# Substitutions at an antibody interface with a tRNA-ribosyltransferase family protein

One histidine of the target, a tRNA-ribosyltransferase family protein, stood out because both chains of the starting antibody Fv met there. Beside it lay a leucine-rich helical surface bordered by charged residues.

Target sequence: MKTPPPPTLQCRGVGTPWNLPELIKRGVDMFDCILPAKNAQDGLVYTSRGVLRYKNAKFADDNRPLDPECDCHCCRNYTRAYVRHLFKTKEPLGWTLSTLHNLHFYLHLMQQARDHIEAGDFEDWSDKIIPQLQQEAE

Starting design: VH: EVQLVESGGGLVQPGGSLRLSCAASGFTLSDYFETWVRQAPGKGLEWVSVIFMDGSTNYADSVKGRFTISRHNSKNTLFLQMNSLRAEDTAVYYCARYNFELAMDVWGQGTTVTVSS VL: DIQMTQSPSSLSASVGDRVTITCRASQSIGPFLNWYQQKPGKAPKLLIFAGMLLHTGAPSRFSGSGSGTDFTLTISSLQPEDFATYYCQQSDLDLGMTFGQGTKLEIK

Folding the sequences together gives this model.
Amino acid sequence: MKTPPPPTLQCRGVGTPWNLPELIKRGVDMFDCILPAKNAQDGLVYTSRGVLRYKNAKFADDNRPLDPECDCHCCRNYTRAYVRHLFKTKEPLGWTLSTLHNLHFYLHLMQQARDHIEAGDFEDWSDKIIPQLQQEAE
Amino acid sequence: EVQLVESGGGLVQPGGSLRLSCAASGFTLSDYFETWVRQAPGKGLEWVSVIFMDGSTNYADSVKGRFTISRHNSKNTLFLQMNSLRAEDTAVYYCARYNFELAMDVWGQGTTVTVSS
Amino acid sequence: DIQMTQSPSSLSASVGDRVTITCRASQSIGPFLNWYQQKPGKAPKLLIFAGMLLHTGAPSRFSGSGSGTDFTLTISSLQPEDFATYYCQQSDLDLGMTFGQGTKLEIK
């Protein structure tokens, strides 16, 4: 499979999820679906509890979803151990599931950010959520 | 329980205007992306327009400048305003919900627009 | 815009047959391809999303494969209710929401 050119892509500003001002400004129309796939290919998924490096051996028997608070297809149906196994055996489903999760996570976070702007508590919310997003998830 | 219902189709002369409605029940439109897809008689599906969660929009080149998608959150209703209608706009128009897995998982039944003299 | 080309345009098959339909994107779309089924006079129904994931409620005889540019929908054993038109659709938000031209599956 030919990867798209590393997307030296114009929508790269959606990089990490904790760059909330950029996430809000760019919105969905600047969002490149390939960017969540690239992040997942690097072994990173984002969760409500922080960054999860799903390739790590400590997840080999972890039967939790990638993010217990997420309702994406992957989190509803698959475990960390299973996604890690798919990655190790080079099954395409592994990359598809982790990419789908990252995409869902970004879109949900965009929704939350806009809701908090409308509610007038964005700065308080962002102060709480950014450290959670930046930590390493267990 | 989750439904979309289109209305507002009909017969219109070239150059005329028509507004389609799409009423949602069982979910909140602003939590998703919504789209219009049309199908000319005997032809395939053609994407027309999308409105995103933040209210930004995009259009197929064939309708850009003539059609406007909008969403009225208090009414939980999606609209497509169609101006400067042409014969080639004749189609069944569907509204669809585009979910966070980027798939159109809920469709309306369609409403028919006929543009002829 | 991305071009989505389905093959074949039409296909005749018998109940019980294994059927494959292909879809080619003019540039890479990662896994972001959906398959829909449409019966005459009805709205399309989602079958497969993200290239290979079965939508809730779709029959398990349907499966999808592929990523990048080349995708396949497979029906492992055709049932009478599967005679319909099938559409692929790329779902990358930057690239439009382009459908393939359709594949009509008819009873032999």
């Amino acid at each position: 499979m030919k990867t798209p050119p590393p997307p030296t892509l114009q929508c790269r500003g959606v990089g990490t999820p904790w760059n909330l001002p950029e996430l809000i400004k760019r919105g969905v129309d600047m969002f490149d679906c390939i960017l969540p796939a690239k992040n997942a290919q690097d072994g990173l998924v984002y969760t409500s509890r922080g960054v999860l490096r799903y390739k790590n051996a400590k997840f080999a028997d972890d039967n939790r979803p990638l993010d217990p608070e997420c309702d994406c297809h992957c989190c509803r149906n698959y475990t960390r151990a299973y996604v890690r196994h798919l990655f190790k055996t080079k099954e395409p489903l592994g990359w598809t599931l982790s990419t789908l999760h990252n995409l869902h996570f970004y879109l949900h976070l965009m929704q939350q950010a806009r809701d908090h702007i409308e509610a007038g508590d964005f700065e308080d919310w962002s102060d709480k959520i950014i450290p959670q997003l930046q930590q390493e998830a267990e | 329980e989750v439904q979309l219902v289109e209305s507002g189709g009909g017969l219109v002369q070239p150059g005329g205007s028509l507004r389609l409605s799409c009423a949602a029940s069982g979910f909140t439109l602003s939590d998703y992306f919504e789209t219009w897809v049309r199908q000319a008689p005997g032809k395939g599906l053609e994407w027309v327009s999308v409105i995103f969660m933040d209210g930004s929009t995009n259009y197929a080149d064939s309708v850009k400048g003539r059609f406007t998608i909008s969403r009225h959150n208090s009414k939980n209703t999606l609209f497509l305003q169609m101006n400067s209608l042409r014969a080639e706009d004749t189609a069944v128009y569907y509204c669809a919900r585009y979910n966070f897995e980027l798939a159109m998982d809920v469709w309306g039944q369609g409403t028919t627009v006929t543009v002829s003299s | 815009d991305i071009q989505m080309t389905q093959s074949p345009s039409s296909l005749s098959a018998s109940v019980g047959d294994r059927v494959t339909i292909t879809c080619r994107a003019s540039q890479s779309i990662g896994p972001f391809l959906n398959w829909y089924q449409q019966k005459p006079g009805k709205a399309p129904k989602l079958l497969i999303f993200a290239g290979m994931l079965l939508h809730t409620g779709a029959p398990s005889r349907f499966s999808g494969s592929g990523s990048g540019t080349d995708f396949t929908l497979t029906i492992s054993s055709l049932q009478p209710e599967d005679f319909a038109t099938y559409y692929c659709q790329q779902s990358d938000l930057d690239l439009g929401m382009t459908f393939g031209q359709g594949t009509k599956l008819e009873i032999k």

All structures and binding outcomes here came from computation, not experiment. HC and LC mark the antibody's heavy and light chains, numbered sequentially rather than by an antibody scheme; residues without a prefix belong to the target. Each trial modified the reference, the best design up to that point.

## 1. LC Phe49Tyr

The framework residue LC Phe49 rested against that histidine, His73, and against Leu100. Changing it to tyrosine yielded a much looser predicted binder. No reliable pose emerged, so a poor fit for the added hydroxyl remained only a conjecture.

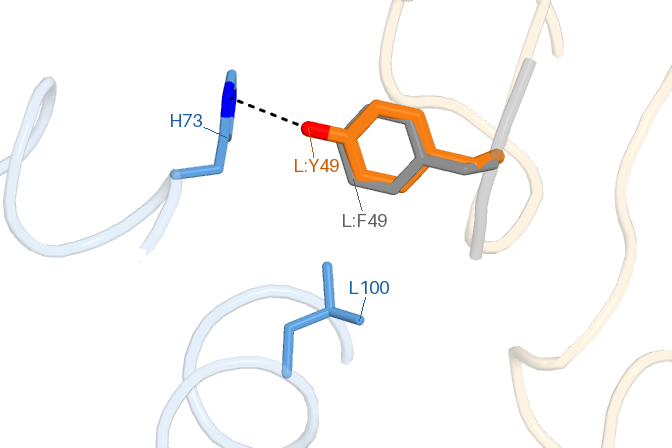
LC Phe49Tyr is shown with the old side chain in gray, the new in orange, and target His73 and Leu100 in blue. In every panel, a dashed line is a polar contact in that particular model; the discussion ignores those that don't recur across predictions.

## 2. HC Ser30Arg + HC Asp54Ser + LC Gly30Pro

HC Ser30 grazed Gln111, HC Asp54 lay near the like-charged Asp29, and LC Gly30 brushed Trp95. Together the substitutions improved predicted binding, and the variant became the reference.

In a shifted pose, HC Arg30 formed a salt bridge with Glu118, despite the nearby Arg114, and HC Ser54 hydrogen-bonded to Asp29. LC Pro30 made no lasting contact. Better charge matching probably helped, although no substitution was isolated.

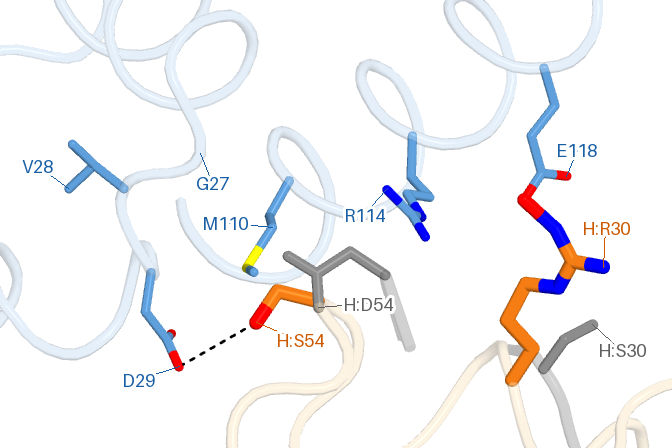
HC Asp54Ser and HC Ser30Arg appear with Asp29, Arg114 and Glu118.

## 3. HC Asp31Leu + HC Phe33Leu + LC Leu93Pro

HC Asp31 touched Gln111 near Asp115, HC Phe33 lay against Phe31 and Leu107, and LC Leu93 also met Phe31. Applied to the reference, these substitutions were predicted to disfavor binding strongly. The variant could not be placed with confidence, but it may have lost hydrophobic packing around Phe31.

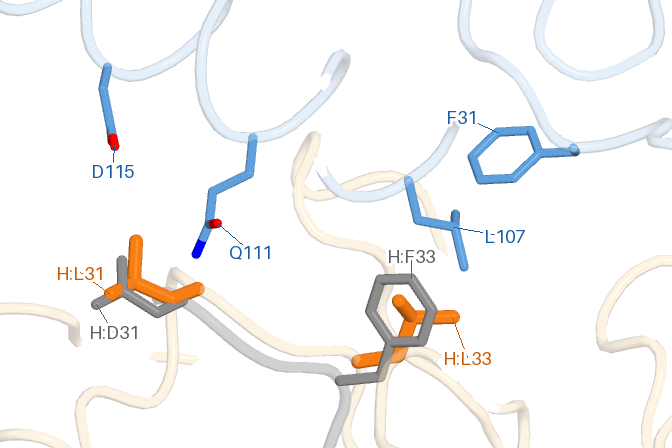
HC Asp31Leu and HC Phe33Leu appear with Phe31, Leu107, Gln111 and Asp115.

## 4. HC Phe100Ser + HC Glu101Asp + LC Leu53Phe

In CDR-H3, HC Phe100 covered His104, Leu107 and His108, while HC Glu101 touched Leu100 and hydrogen-bonded to the His73 backbone. LC Leu53 also contacted His73. After the substitutions, predicted affinity was far lower and the pose uncertain. Serine offers little nonpolar surface, aspartate has less reach and phenylalanine needs more room, so any could have contributed.

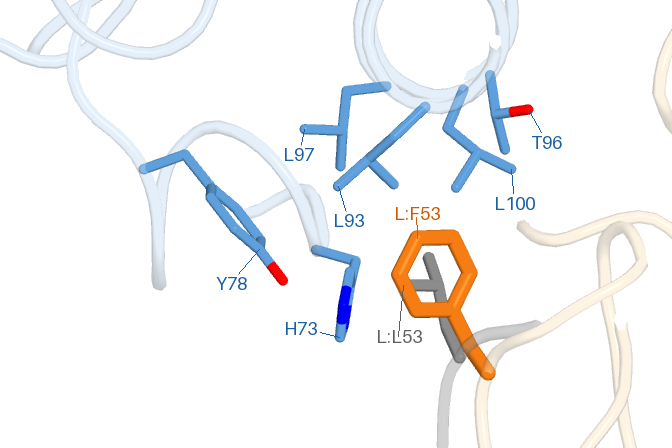
LC Leu53Phe is drawn among His73, Thr96, Leu97 and Leu100.

## 5. HC Arg30Asp

HC Arg30, in CDR-H1, was paired with Glu118. Aspartate in its place gave a far weaker binder in the prediction, with no dependable pose. Reversing the charge probably turned attraction to Glu118 into repulsion.

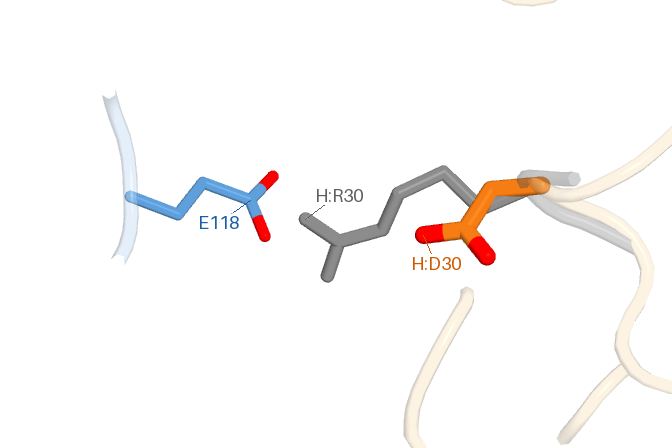
HC Arg30Asp is laid onto the earlier design's pose beside Glu118.

## 6. HC Phe52Trp + LC Met52Ile

HC Phe52 leaned on Phe31, and LC Met52 on Leu93. The pair of substitutions severely impaired modelled binding. Without a trustworthy pose, the contacts could not show whether the larger ring or the branched isoleucine was responsible.

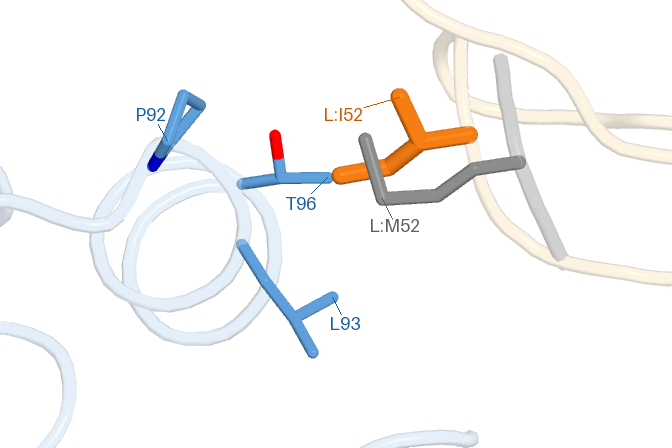
LC Met52Ile is shown near Pro92, Leu93 and Thr96.

## 7. HC Arg30Ile + LC Asp92Glu

HC Arg30 bridged to Glu118, whereas LC Asp92 had no stable partner. These substitutions disfavored predicted binding and left the pose unresolved. Isoleucine cannot form a salt bridge, which would fit trial 5, although the LC change may also have mattered.

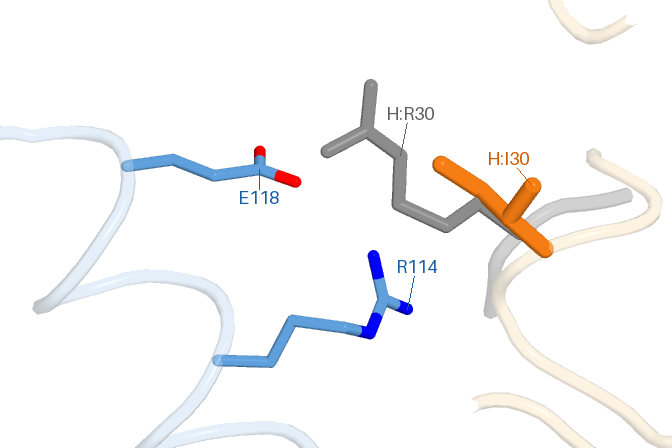
HC Arg30Ile appears beside Arg114 and Glu118.

## 8. LC Ala50Tyr

LC Ala50, in CDR-L2, sat against Leu100. After its replacement by tyrosine, computed affinity was much lower. No convincing pose was found; plausibly, a space suited to a methyl group could not hold an aromatic ring.

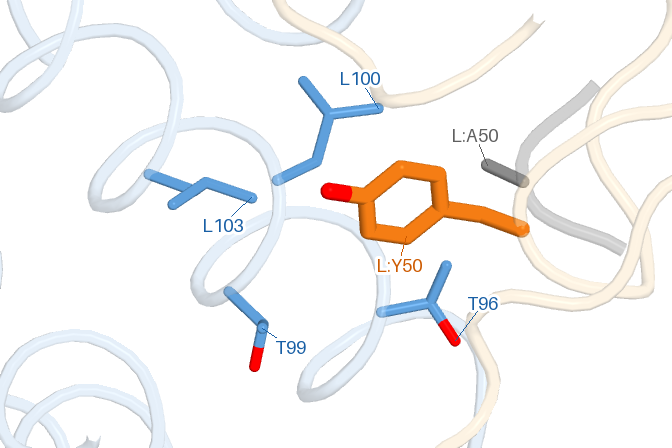
LC Ala50Tyr is drawn with Thr96, Thr99, Leu100 and Leu103.

## 9. LC Phe49Tyr + LC Asp92Asn

LC Phe49 contacted His73 and Leu100, and LC Asp92 was still unengaged. The combination yielded a looser predicted binder. LC Tyr49 kept Leu100 and hydrogen-bonded to His73, and LC Asn92 skimmed Cys33, but the pose moved and HC Asp31 lost its packing against Gln111. With trial 1, this suggested that accommodating the hydroxyl cost more than its hydrogen bond returned.

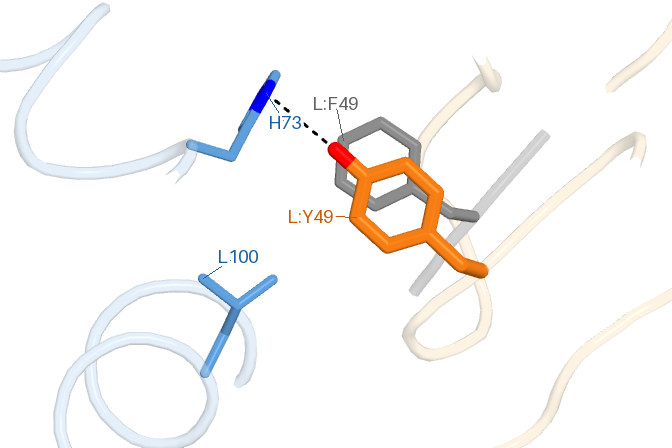
LC Phe49Tyr is seen with His73 and Leu100.

## 10. HC Phe100Leu

HC Phe100 lay across His104, Leu107 and His108. Leucine here improved modelled binding and was carried forward.

HC Leu100 retained those partners and added Gln111, while HC Glu101 reached His104 and LC Leu53 regained Leu97, which it had lost in trial 2. A smaller side chain that was still hydrophobic apparently let the neighboring residues settle closer.

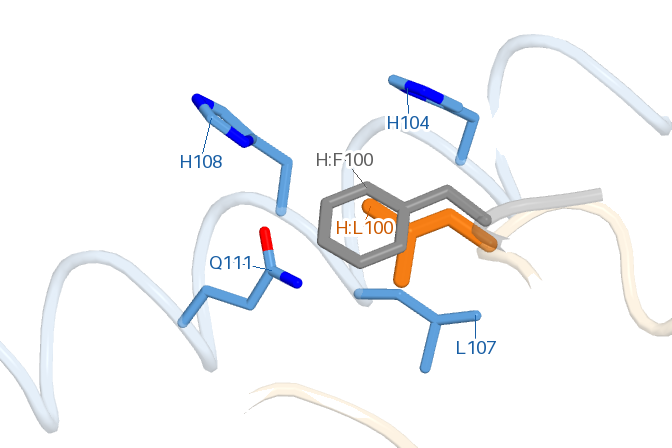
HC Phe100Leu is shown against His104, Leu107, His108 and Gln111.

## 11. HC Asp31Ser

HC Asp31 hydrogen-bonded through its backbone to Gln111, with its carboxylate near Asp115. Applied to the reference, serine was predicted to be binding-neutral and was not retained. HC Ser31 only grazed Gln111, and HC Leu100 lost that residue, while LC Leu53 gained Thr96. Relief of repulsion may have been offset by poorer contact with Gln111.

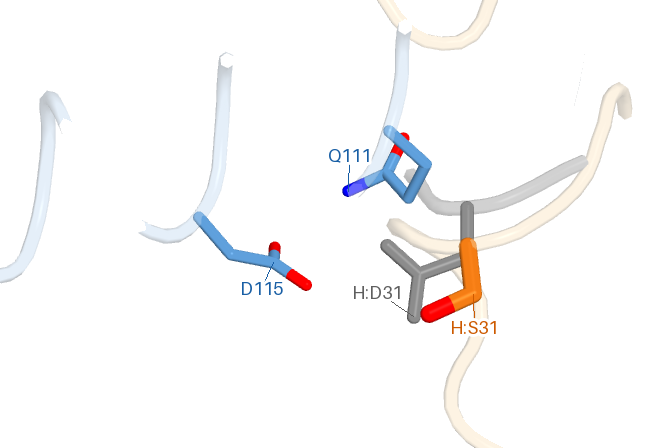
HC Asp31Ser appears with Gln111 and Asp115.

## 12. HC Asp31Ser + HC Met53Phe

HC Asp31 again lay by Gln111 and Asp115, and HC Met53, in CDR-H2, touched Leu107, Met110 and Gln111. After both substitutions, predicted affinity was higher, making this the new reference.

The pose shifted, with HC Phe53 against Met110 and Arg114, HC Ser31 keeping the backbone hydrogen bond, and LC Met52 and LC Leu53 gaining Thr96. Because serine alone had been neutral, the phenylalanine probably supplied the gain, at least in this pairing. Aromatic rings pack well against both methionine and arginine.

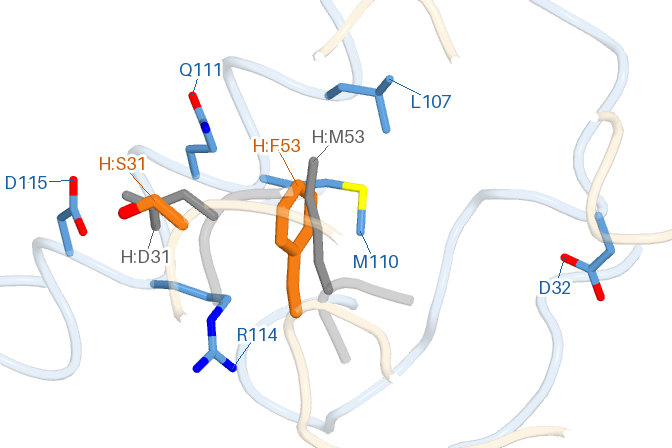
HC Met53Phe and HC Asp31Ser are drawn with Met110, Gln111, Arg114 and Asp115.

## 13. HC Tyr32Asn + HC Leu102Trp

HC Tyr32 lightly touched Gln111, and HC Leu102 nestled against Leu103 and Leu107. The substitutions produced a binder expected to be far looser. HC Asn32 still grazed Gln111, but HC Trp102 only brushed Phe31 and Leu103 and missed Leu107. The indole may have been too bulky to seat, although its effect was not isolated.

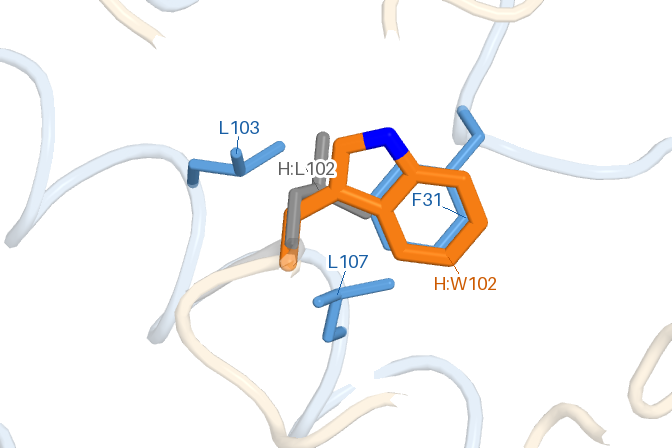
HC Leu102Trp is shown with Phe31, Leu103 and Leu107.

## 14. HC Glu34Met + LC Asp94Ser

HC Glu34 made no persistent target contact, while LC Asp94, in CDR-L3, sat near the negative charge of Asp32. The substitutions improved computed binding, and both entered the reference.

LC Ser94 packed against Asp32. As the pose adjusted, HC Phe52 met Thr8, HC Ser54 met Arg114, and HC Thr57 formed a backbone-to-backbone hydrogen bond with Thr8. Removing repulsion was a likely cause, but HC Met34, still without a regular partner, could have acted indirectly.

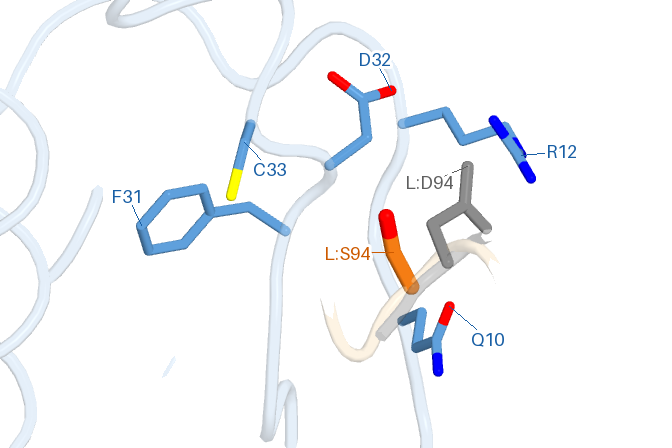
LC Asp94Ser appears near Arg12, Phe31, Asp32 and Cys33.

## 15. HC Leu102Tyr

HC Leu102 still contacted Leu103 and Leu107. Tyrosine was neutral for predicted binding, so leucine stayed. HC Tyr102 kept both partners and added Cys33, but the backbone pairing between HC Thr57 and Thr8 disappeared. The position seemed to tolerate a single ring, with gain and loss roughly balanced.

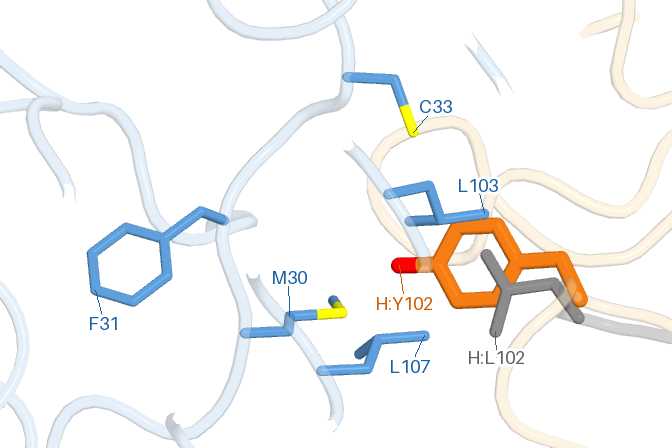
HC Leu102Tyr is drawn with Cys33, Leu103 and Leu107.

## 16. HC Phe33Leu + HC Phe53Leu

HC Phe33 rested on Met30 and Leu107, and HC Phe53 on Met110, Gln111 and Arg114. With leucine at both positions, modelled affinity was lower.

HC Leu53 kept its partners, whereas HC Leu33 disengaged. The hydrogen bonds from HC Thr57 and LC Asp92 to the backbones of Thr8 and Cys33, respectively, were also lost. This pointed tentatively to insufficient reach at HC position 33, consistent with trial 3.

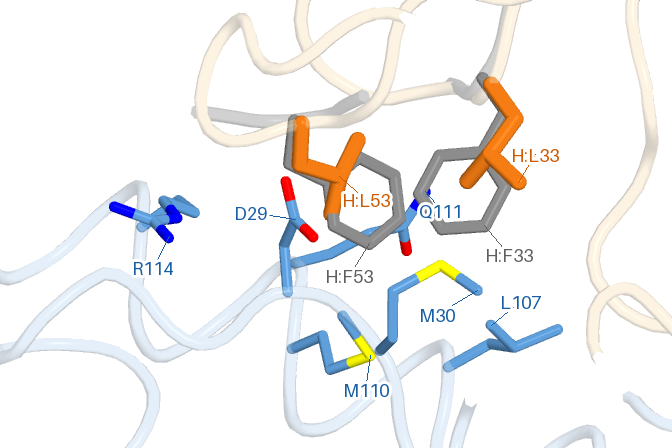
HC Phe53Leu and HC Phe33Leu appear with Met30, Leu107, Met110, Gln111 and Arg114.

## The final design and the target's preferences

The design from trial 14 was the best overall, with far better predicted binding than the start. It carried HC Ser30Arg + HC Asp31Ser + HC Glu34Met + HC Met53Phe + HC Asp54Ser + HC Phe100Leu + LC Gly30Pro + LC Asp94Ser.

Final design: VH: EVQLVESGGGLVQPGGSLRLSCAASGFTLRSYFMTWVRQAPGKGLEWVSVIFFSGSTNYADSVKGRFTISRHNSKNTLFLQMNSLRAEDTAVYYCARYNLELAMDVWGQGTTVTVSS VL: DIQMTQSPSSLSASVGDRVTITCRASQSIPPFLNWYQQKPGKAPKLLIFAGMLLHTGAPSRFSGSGSGTDFTLTISSLQPEDFATYYCQQSDLSLGMTFGQGTKLEIK

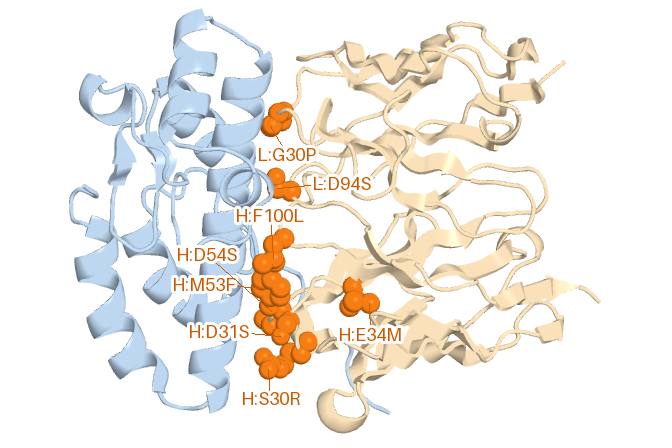
The final complex shows the target in pale blue and the binder in pale orange, with side chains that differ from the start as orange spheres.

The predictions favored closely sized hydrophobic side chains along the helical surface: HC Leu100 against His104, Leu107 and His108, leucine or tyrosine at HC 102 against Leu103, and phenylalanine at HC 33 and HC 53 against Leu107 and Met110, respectively. Around His73 and Leu100, they favored LC Phe49 and a small LC Ala50, alongside LC Leu53 and the hydrogen-bonding HC Glu101. At the acidic margins, they preferred HC Arg30 opposite Asp115 and Glu118, and neutral serines at HC 54 and LC 94 opposite Asp29 and Asp32.

The predictions argued against placing carboxylates at those last three binder positions, and against tyrosine at LC 49 or LC 50. Less certainly, because these were tested only in combinations, they also disfavored tryptophan at HC 52 or HC 102, leucine at HC 33 and serine at HC 100.